# Refining an antibody against a UPF0175 family protein

The target is a UPF0175 family protein from Bacteroidota, possibly a single domain of it. Its site consists of helices and adjoining loops that mix hydrophobic, polar and charged side chains.

Target sequence: MGILITDQMLTQANVPEAQMRLELAIFLFEKQLYTLGKAAELAQVHQFVLQKELARREIPMHYNEEDYQQDLLTLQRLSEKE

Starting antibody Fv: VH: EVQLLESGGGLVQPGGSLRLSCAASGFTFRYGEMMWVRQAPGKGLEWVSGILIIYGSTVYADSVKGRFTISRDNSKNTLYLQMNSLRAEDTAVYYCAYEGLRRGSDDGFIIWGQGTMVTVSS VL: DIQMTQSPSTLSASVGDRVTITCRASQSVFNYLAWYQQKPGKAPKLLIYKASSLESGVPSRFSGSGSGTEFTLTISSLQPDDFATYYCQQDFGFGTFGQGTKVEIK

This is the structural model for those sequences.
């Protein structure tokens, strides 16, 4: 017995199949239900690619005040060169 | 002053080795991705290698896999590319780049170095 | 590896022309696509990130569109400073680049 996400369901949600695979893979990995390798297989991407997406989603959670202040200074310095 | 500065390029014979450095000034590596990108004379940009800062995971283009090693030294705020078994087709300007993120936004920023020339010739 | 196919390879245009460059990915890169401008002897300069977001300090005549596998860079009215080579780069996977489009004076 399995769960089927049909083309109709994806269309109604306005979600491309590739996006749904990625979201499901990340959910299963973050819940510790799938390993990184199994999740990457589900998403049909290389493990590095999945880690890159995980990093994008985790940075706000792991991003302390010091890191934020340093990034603001970096952006300010980049803008001032203009 | 925010910048990346590559060094270590030069002339080397086929089969030789070089180690490229990419030193950051005005900022430190925190999150995001560091990468090496090369450009052969008169040719386009070619991604060579990447490292995810938070995880330390590395990947390489097939053309360099097994010969090049990307690494970093956080205490020196520096990214490295160890290049072994060099071939004529590795002749290029090598750029390093850093992609960081702003908190509270999906928007990132990217910093490029000015490049260092590697020439592999008999 | 995700392959990026860019077209045209070379484009001849006059000041004031509308210029369109396209980029195709071999699989979906979602909106993780950047456009770069490069002039001889210089590092690439970021123009557009996340397919359609304009980088700070880049003139508003540059715009990007697309998602998934098809992307377009448009210059609404070409200026003398815009004669350069343009690259797309996907940033979902290993950061591969298109082959480049050289924009030349007609």
């Amino acid at each position: 017995m399995g769960i089927l996400i049909t083309d109709q369901m994806l269309t109604q949600a306005n979600v491309p199949e590739a996006q749904m695979r990625l979201e499901l893979a990340i959910f299963l990995f973050e819940k510790q239900l799938y390993t990184l390798g199994k999740a990457a297989e589900l998403a049909q991407v290389h493990q590095f690619v999945l880690q890159k997406e995980l990093a994008r989603r985790e940075i706000p959670m792991h991003y302390n005040e010091e890191d934020y202040q340093q990034d603001l200074l970096t952006l300010q310095r980049l803008s001032e060169k203009e | 002053e925010v910048q990346l500065l590559e060094s270590g390029g030069g002339l080397v014979q086929p089969g030789g080795s070089l180690r490229l450095s990419c030193a950051a000034s005005g900022f430190t590596f925190r999150y995001g991705e560091m990468m090496w990108v090369r450009q052969a004379p008169g040719k386009g940009l070619e991604w060579v290698s990447g490292i995810l800062i938070i995880y330390g995971s590395t990947v390489y283009a097939d053309s360099v896999k097994g010969r090049f090693t990307i690494s970093r030294d956080n205490s020196k705020n520096t990214l490295y590319l160890q290049m072994n078994s060099l071939r004529a087709e590795d002749t290029a300007v090598y750029y390093c780049a850093y992609e960081g993120l702003r908190r509270g936004s999906d928007d990132g920023f990217i910093i490029w170095g000015q490049g260092t020339m590697v020439t592999v010739s008999s | 590896d995700i392959q990026m196919t860019q077209s045209p390879s070379t484009l001849s245009a006059s000041v004031g022309d509308r210029v369109t460059i396209t980029c195709r990915a071999s699989q979906s890169v979602f909106n993780y696509l950047a456009w770069y401008q490069q002039k001889p002897g210089k590092a690439p300069k970021l123009l557009i990130y996340k397919a359609s977001s304009l980088e700070s300090g880049v003139p508003s005549r540059f715009s990007g569109s697309g998602s998934g596998t098809e992307f377009t860079l448009t210059i609404s009215s070409l200026q003398p400073d815009d004669f350069a080579t343009y690259y797309c780069q996907q940033d979902f996977g290993f950061g591969t680049f298109g082959q480049g489009t050289k924009v030349e004076i007609k």

Every structure and binding effect here is computed, not measured. Numbering runs sequentially along each chain. Antibody residues are marked heavy or light, and unmarked residues belong to the target. Each mutant is built on and compared with the template, the best design so far. Substitutions are carried forward only where stated.

## 1. Heavy E33G/Y55R

Problem: What follows from removing an acid in CDR-H1 and adding a base in CDR-H2?

Solution: Heavy E33G/Y55R is predicted to impair binding. In the template, heavy E33 forms a salt bridge with K52, and heavy Y55 rests against Q51 and A55. The mutant cannot be placed reliably, and either substitution could be responsible.

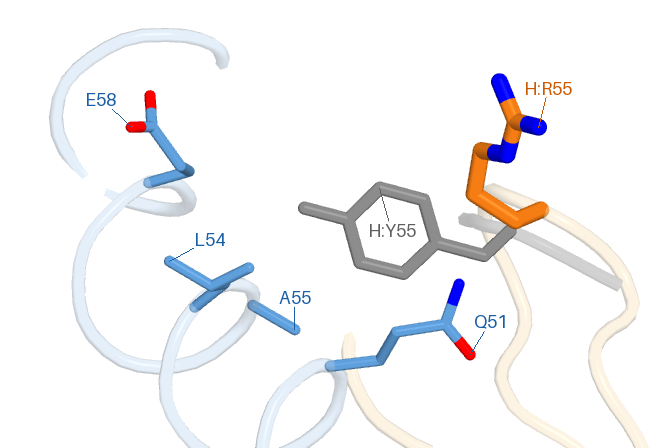
Heavy Y55R, overlaid on the template's pose near Q51, L54, A55 and E58, with the old side chain gray, the new one orange and target residues blue. Only one of the repeated predictions is pictured each time, with dashes for its possible hydrogen bonds; the description keeps to bonds found in a majority of the models.

## 2. Light Y32R

Problem: How does arginine fare in place of this CDR-L1 tyrosine?

Solution: Light Y32R ranks level with the template. The tyrosine hydrogen-bonds to E53 and lies against E53 and R56. Arginine keeps only the R56 contact, bringing like charges together, and light D91 loses its salt bridge to K52. A new contact between heavy F109 and D71 may partly compensate.

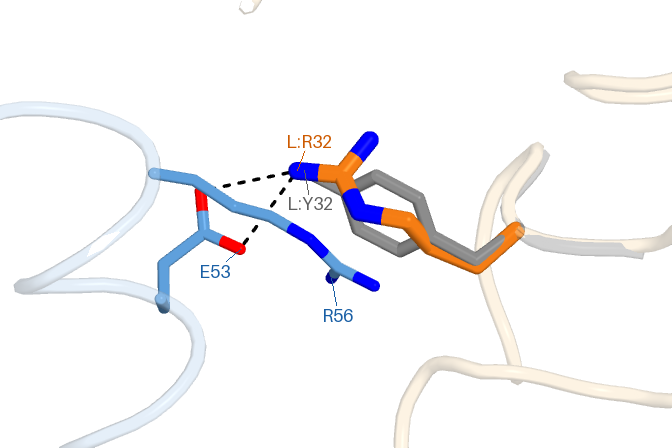
Light Y32R beside E53 and R56.

## 3. Light G93Y

Problem: What happens when a CDR-L3 glycine gains an aromatic side chain?

Solution: Light G93Y ranks lower. The glycine's backbone hydrogen-bonds to K52, whereas the mutant has no dependable pose. The ring may crowd the interface or distort the loop.

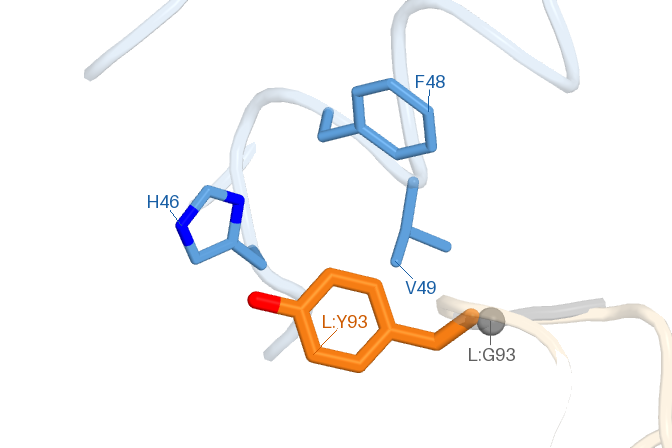
Light G93Y, overlaid on the template's pose near H46, F48 and V49.

## 4. Heavy Y55F

Problem: Does this tyrosine's hydroxyl matter?

Solution: Heavy Y55F leaves predicted binding about the same. Phenylalanine still covers Q51 and A55, suggesting that the ring does the work. Elsewhere, heavy E33 meets F48 and heavy V2 leaves T74.

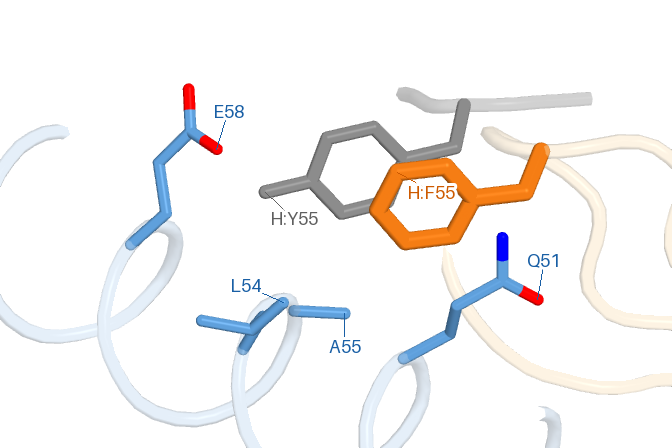
Heavy Y55F with Q51, L54, A55 and E58.

## 5. Light G93L

Problem: How does leucine compare with glycine in CDR-L3?

Solution: Light G93L is predicted to diminish binding sharply. No reliable pose shows whether the backbone bond to K52 survives. Since tyrosine also ranks lower, added bulk or lost backbone freedom is a plausible cause.

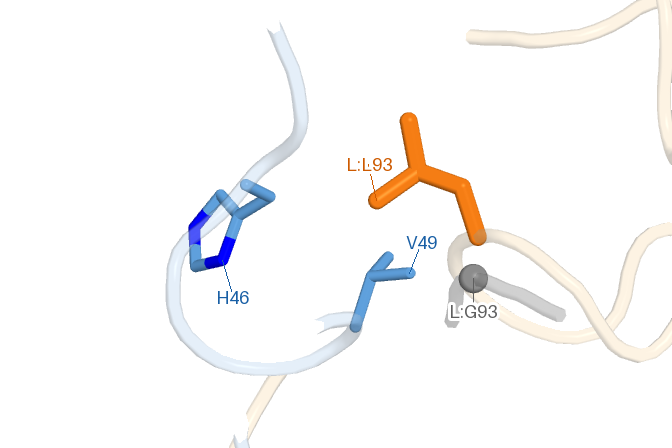
Light G93L near H46 and V49.

## 6. Heavy I54V

Problem: What does trimming one carbon from this CDR-H2 residue do?

Solution: With heavy I54V, the ranking hardly moves. Isoleucine only grazes A55 and H62, and valine makes no lasting contact, so there is probably little to lose. Heavy F109 picks up D71.

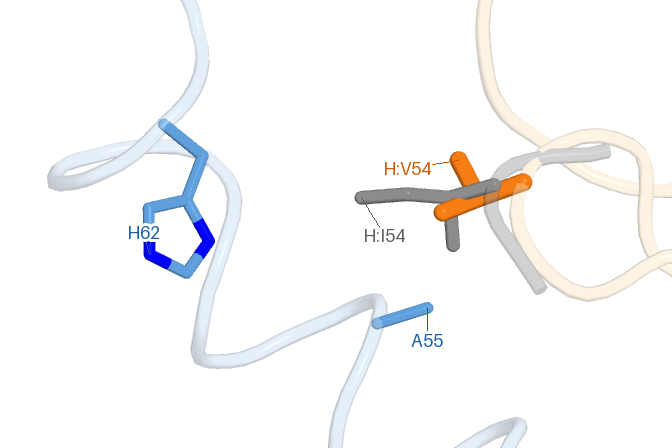
Heavy I54V near A55 and H62.

## 7. Heavy L101I

Problem: Does side-chain branching matter at this CDR-H3 position?

Solution: Heavy L101I ranks about the same. Both isomers touch I59, and packing against Y63 replaces a backbone hydrogen bond to it, perhaps an even trade. Heavy V2 and heavy R30 stop packing against T74 and D67, respectively.

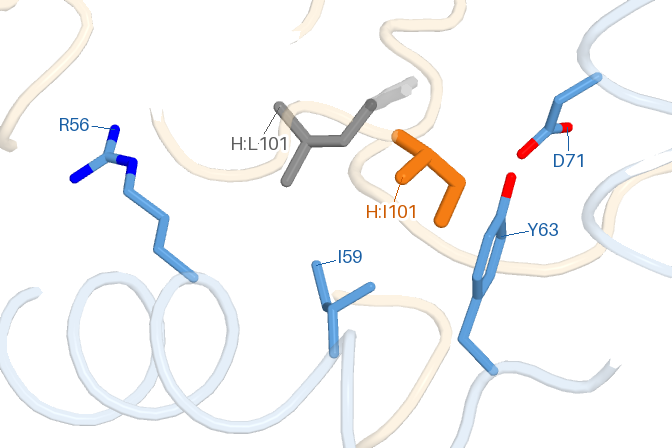
Heavy L101I among R56, I59, Y63 and D71.

## 8. Heavy T58E/light F30Y

Problem: What comes of adding a charge in CDR-H2 and a hydroxyl in CDR-L1?

Solution: Predicted binding is essentially unchanged by heavy T58E/light F30Y. Heavy T58 merely brushes F48, and glutamate finds no steady partner. Light F30 lies across A18, Q19 and L22, while tyrosine retains only Q19. The contacts do not explain why that loss is tolerated.

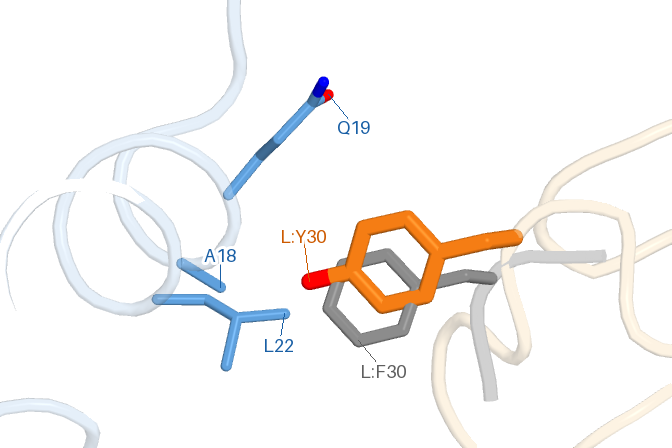
Light F30Y with A18, Q19 and L22.

## 9. Light G93N

Problem: Can a small polar residue stand in for this glycine?

Solution: Light G93N is predicted to impair binding. The template's backbone bond to K52 cannot be checked, because the mutant's placement is uncertain. Aromatic, aliphatic and polar replacements all rank lower, which suggests that having a side chain here is itself the difficulty.

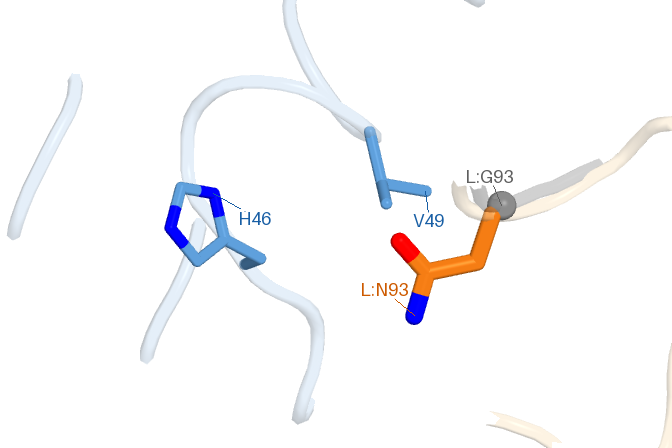
Light G93N, overlaid on the template's pose near H46 and V49.

## 10. Heavy E33F/Y55F

Problem: What if phenylalanine replaces both the CDR-H1 acid and the CDR-H2 tyrosine?

Solution: Heavy E33F/Y55F is predicted to boost binding greatly and becomes the template. Heavy F33 gives up the salt bridge to pack against F48 and K52. The pose shifts: heavy F55 reaches L54 and M61 as well as Q51 and A55, and heavy L101 meets K52. Heavy V2 leaves T74 and R77, and heavy G26 loses its backbone bond to R77.

Burying nonpolar surface, including the hydrocarbon stem of K52, probably outweighs these losses. Heavy Y55F alone is neutral, which points to heavy E33F or to the combination; heavy E33F is not tested alone.

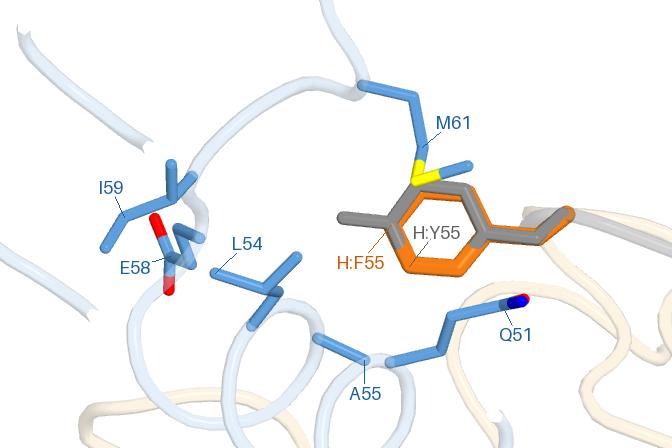
Heavy Y55F with Q51, L54, A55, E58, I59 and M61.

## 11. Heavy V59G

Problem: What is the effect of removing this small CDR-H2 side chain?

Solution: Heavy V59G ranks far lower. Valine sits against F48, while glycine makes no stable contact, and light F94 also loses V49. Light Y32 regains E53 and light D91 its salt bridge to R56, but these apparently cannot offset the gap in hydrophobic packing.

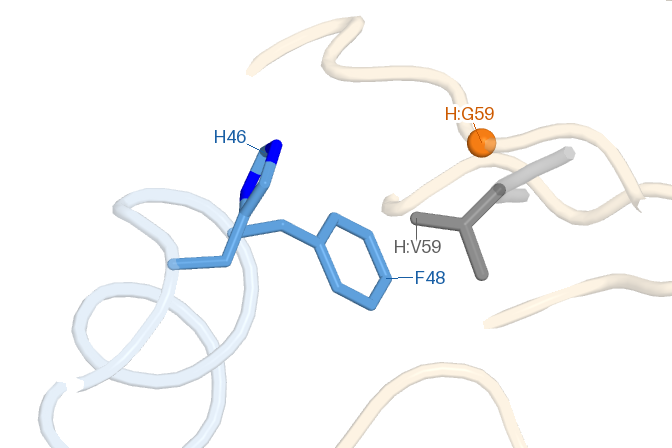
Heavy V59G near H46 and F48.

## 12. Light F94K

Problem: How does lysine fare in place of this CDR-L3 ring?

Solution: Light F94K is predicted to diminish binding. Phenylalanine nestles against H46, F48 and V49, whereas lysine only skims F48. A flexible, charged side chain seems a poor match for this largely nonpolar patch.

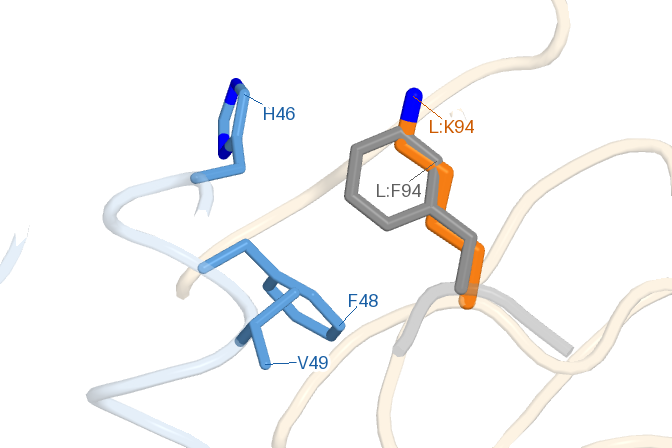
Light F94K beside H46, F48 and V49.

## 13. Light D91L

Problem: What happens when a CDR-L3 acid facing K52 becomes hydrophobic?

Solution: Light D91L ranks higher and is carried into the template. The salt bridge to K52 disappears, but the backbone hydrogen bonds to K52 and R56 persist. No new contact explains the gain. Possibly the aspartate costs more to strip of water than it repays, since K52 has another acidic partner, heavy E99, in this mutant.

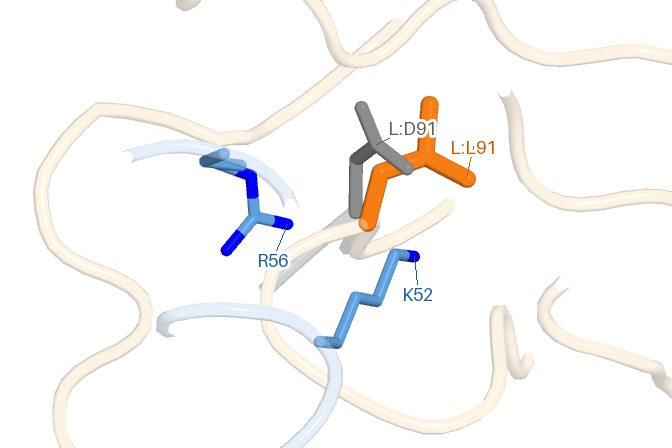
Light D91L with K52 and R56.

## 14. Heavy L52I

Problem: Are leucine and isoleucine interchangeable in CDR-H2?

Solution: Heavy L52I is predicted to impair binding. Both isomers contact F48, Q51 and K52, but light F92 loses a backbone hydrogen bond to R56. Branching nearer the backbone may subtly alter how the antibody sits.

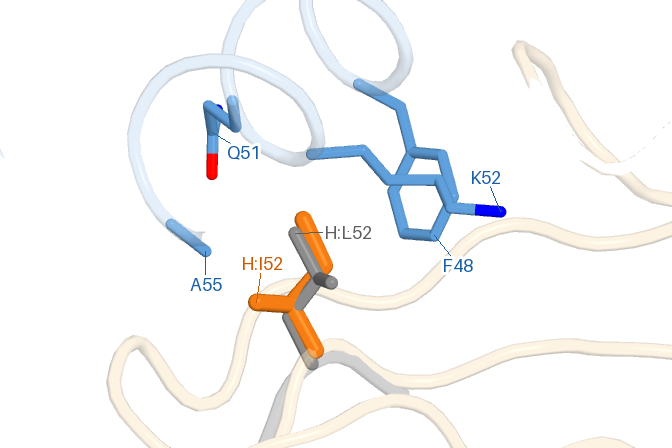
Heavy L52I among F48, Q51, K52 and A55.

## 15. Heavy F55N/S57G

Problem: What results from a polar amide and a glycine near Q51?

Solution: Heavy F55N/S57G ranks lower. Asparagine hydrogen-bonds to Q51 but gives up the ring's packing against Q51, L54, A55 and M61. Glycine loses serine's hydrogen bond to Q51 and most of its F48 contact. The backbone bond from light F92 to R56 also goes. Either substitution, or both, could account for the drop.

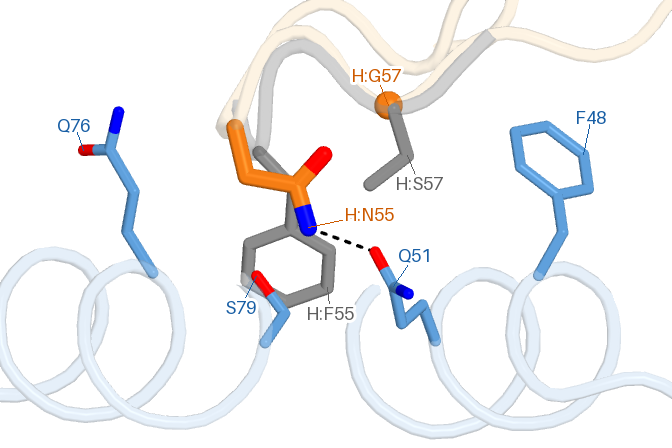
Heavy F55N/S57G, with the template overlaid on the mutant's pose, showing F48, Q51, Q76 and S79.

## What this target wants

The best design combines heavy E33F/Y55F with light D91L. It ranks far higher than the start, and its predicted interface is moderately confident.

Final sequence: VH: EVQLLESGGGLVQPGGSLRLSCAASGFTFRYGFMMWVRQAPGKGLEWVSGILIIFGSTVYADSVKGRFTISRDNSKNTLYLQMNSLRAEDTAVYYCAYEGLRRGSDDGFIIWGQGTMVTVSS VL: DIQMTQSPSTLSASVGDRVTITCRASQSVFNYLAWYQQKPGKAPKLLIYKASSLESGVPSRFSGSGSGTEFTLTISSLQPDDFATYYCQQLFGFGTFGQGTKVEIK

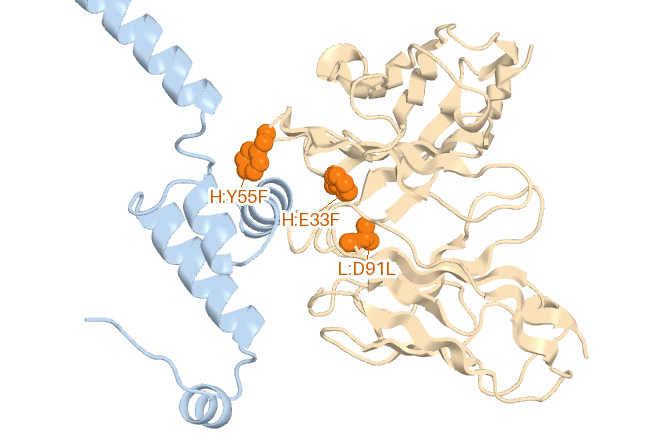
The final complex, with the target pale blue, the antibody pale orange and the substituted side chains as orange spheres.

The predictions favor a largely hydrophobic enclosure around F48, formed by the rings of heavy F33 and light F94 with aliphatic heavy L52 and heavy V59. Heavy S57 joins it and hydrogen-bonds to Q51. Further rings extend the cover: heavy F55 over L54, A55 and M61, and light F92 over L22, V45 and V49.

At K52 and R56, they favor backbone hydrogen bonds from light residues 91 to 93, nonpolar neighbors, and a salt bridge from heavy E99 to K52. Keeping more acids around that lysine appears unnecessary. Light positions 30 and 32 and heavy positions 54, 58 and 101 tolerate the substitutions tried on the starting design.

The predictions argue against adding a side chain at light G93, stripping heavy V59, putting lysine at light position 94, changing the branching of heavy L52, or shrinking heavy F55 and heavy S57 together.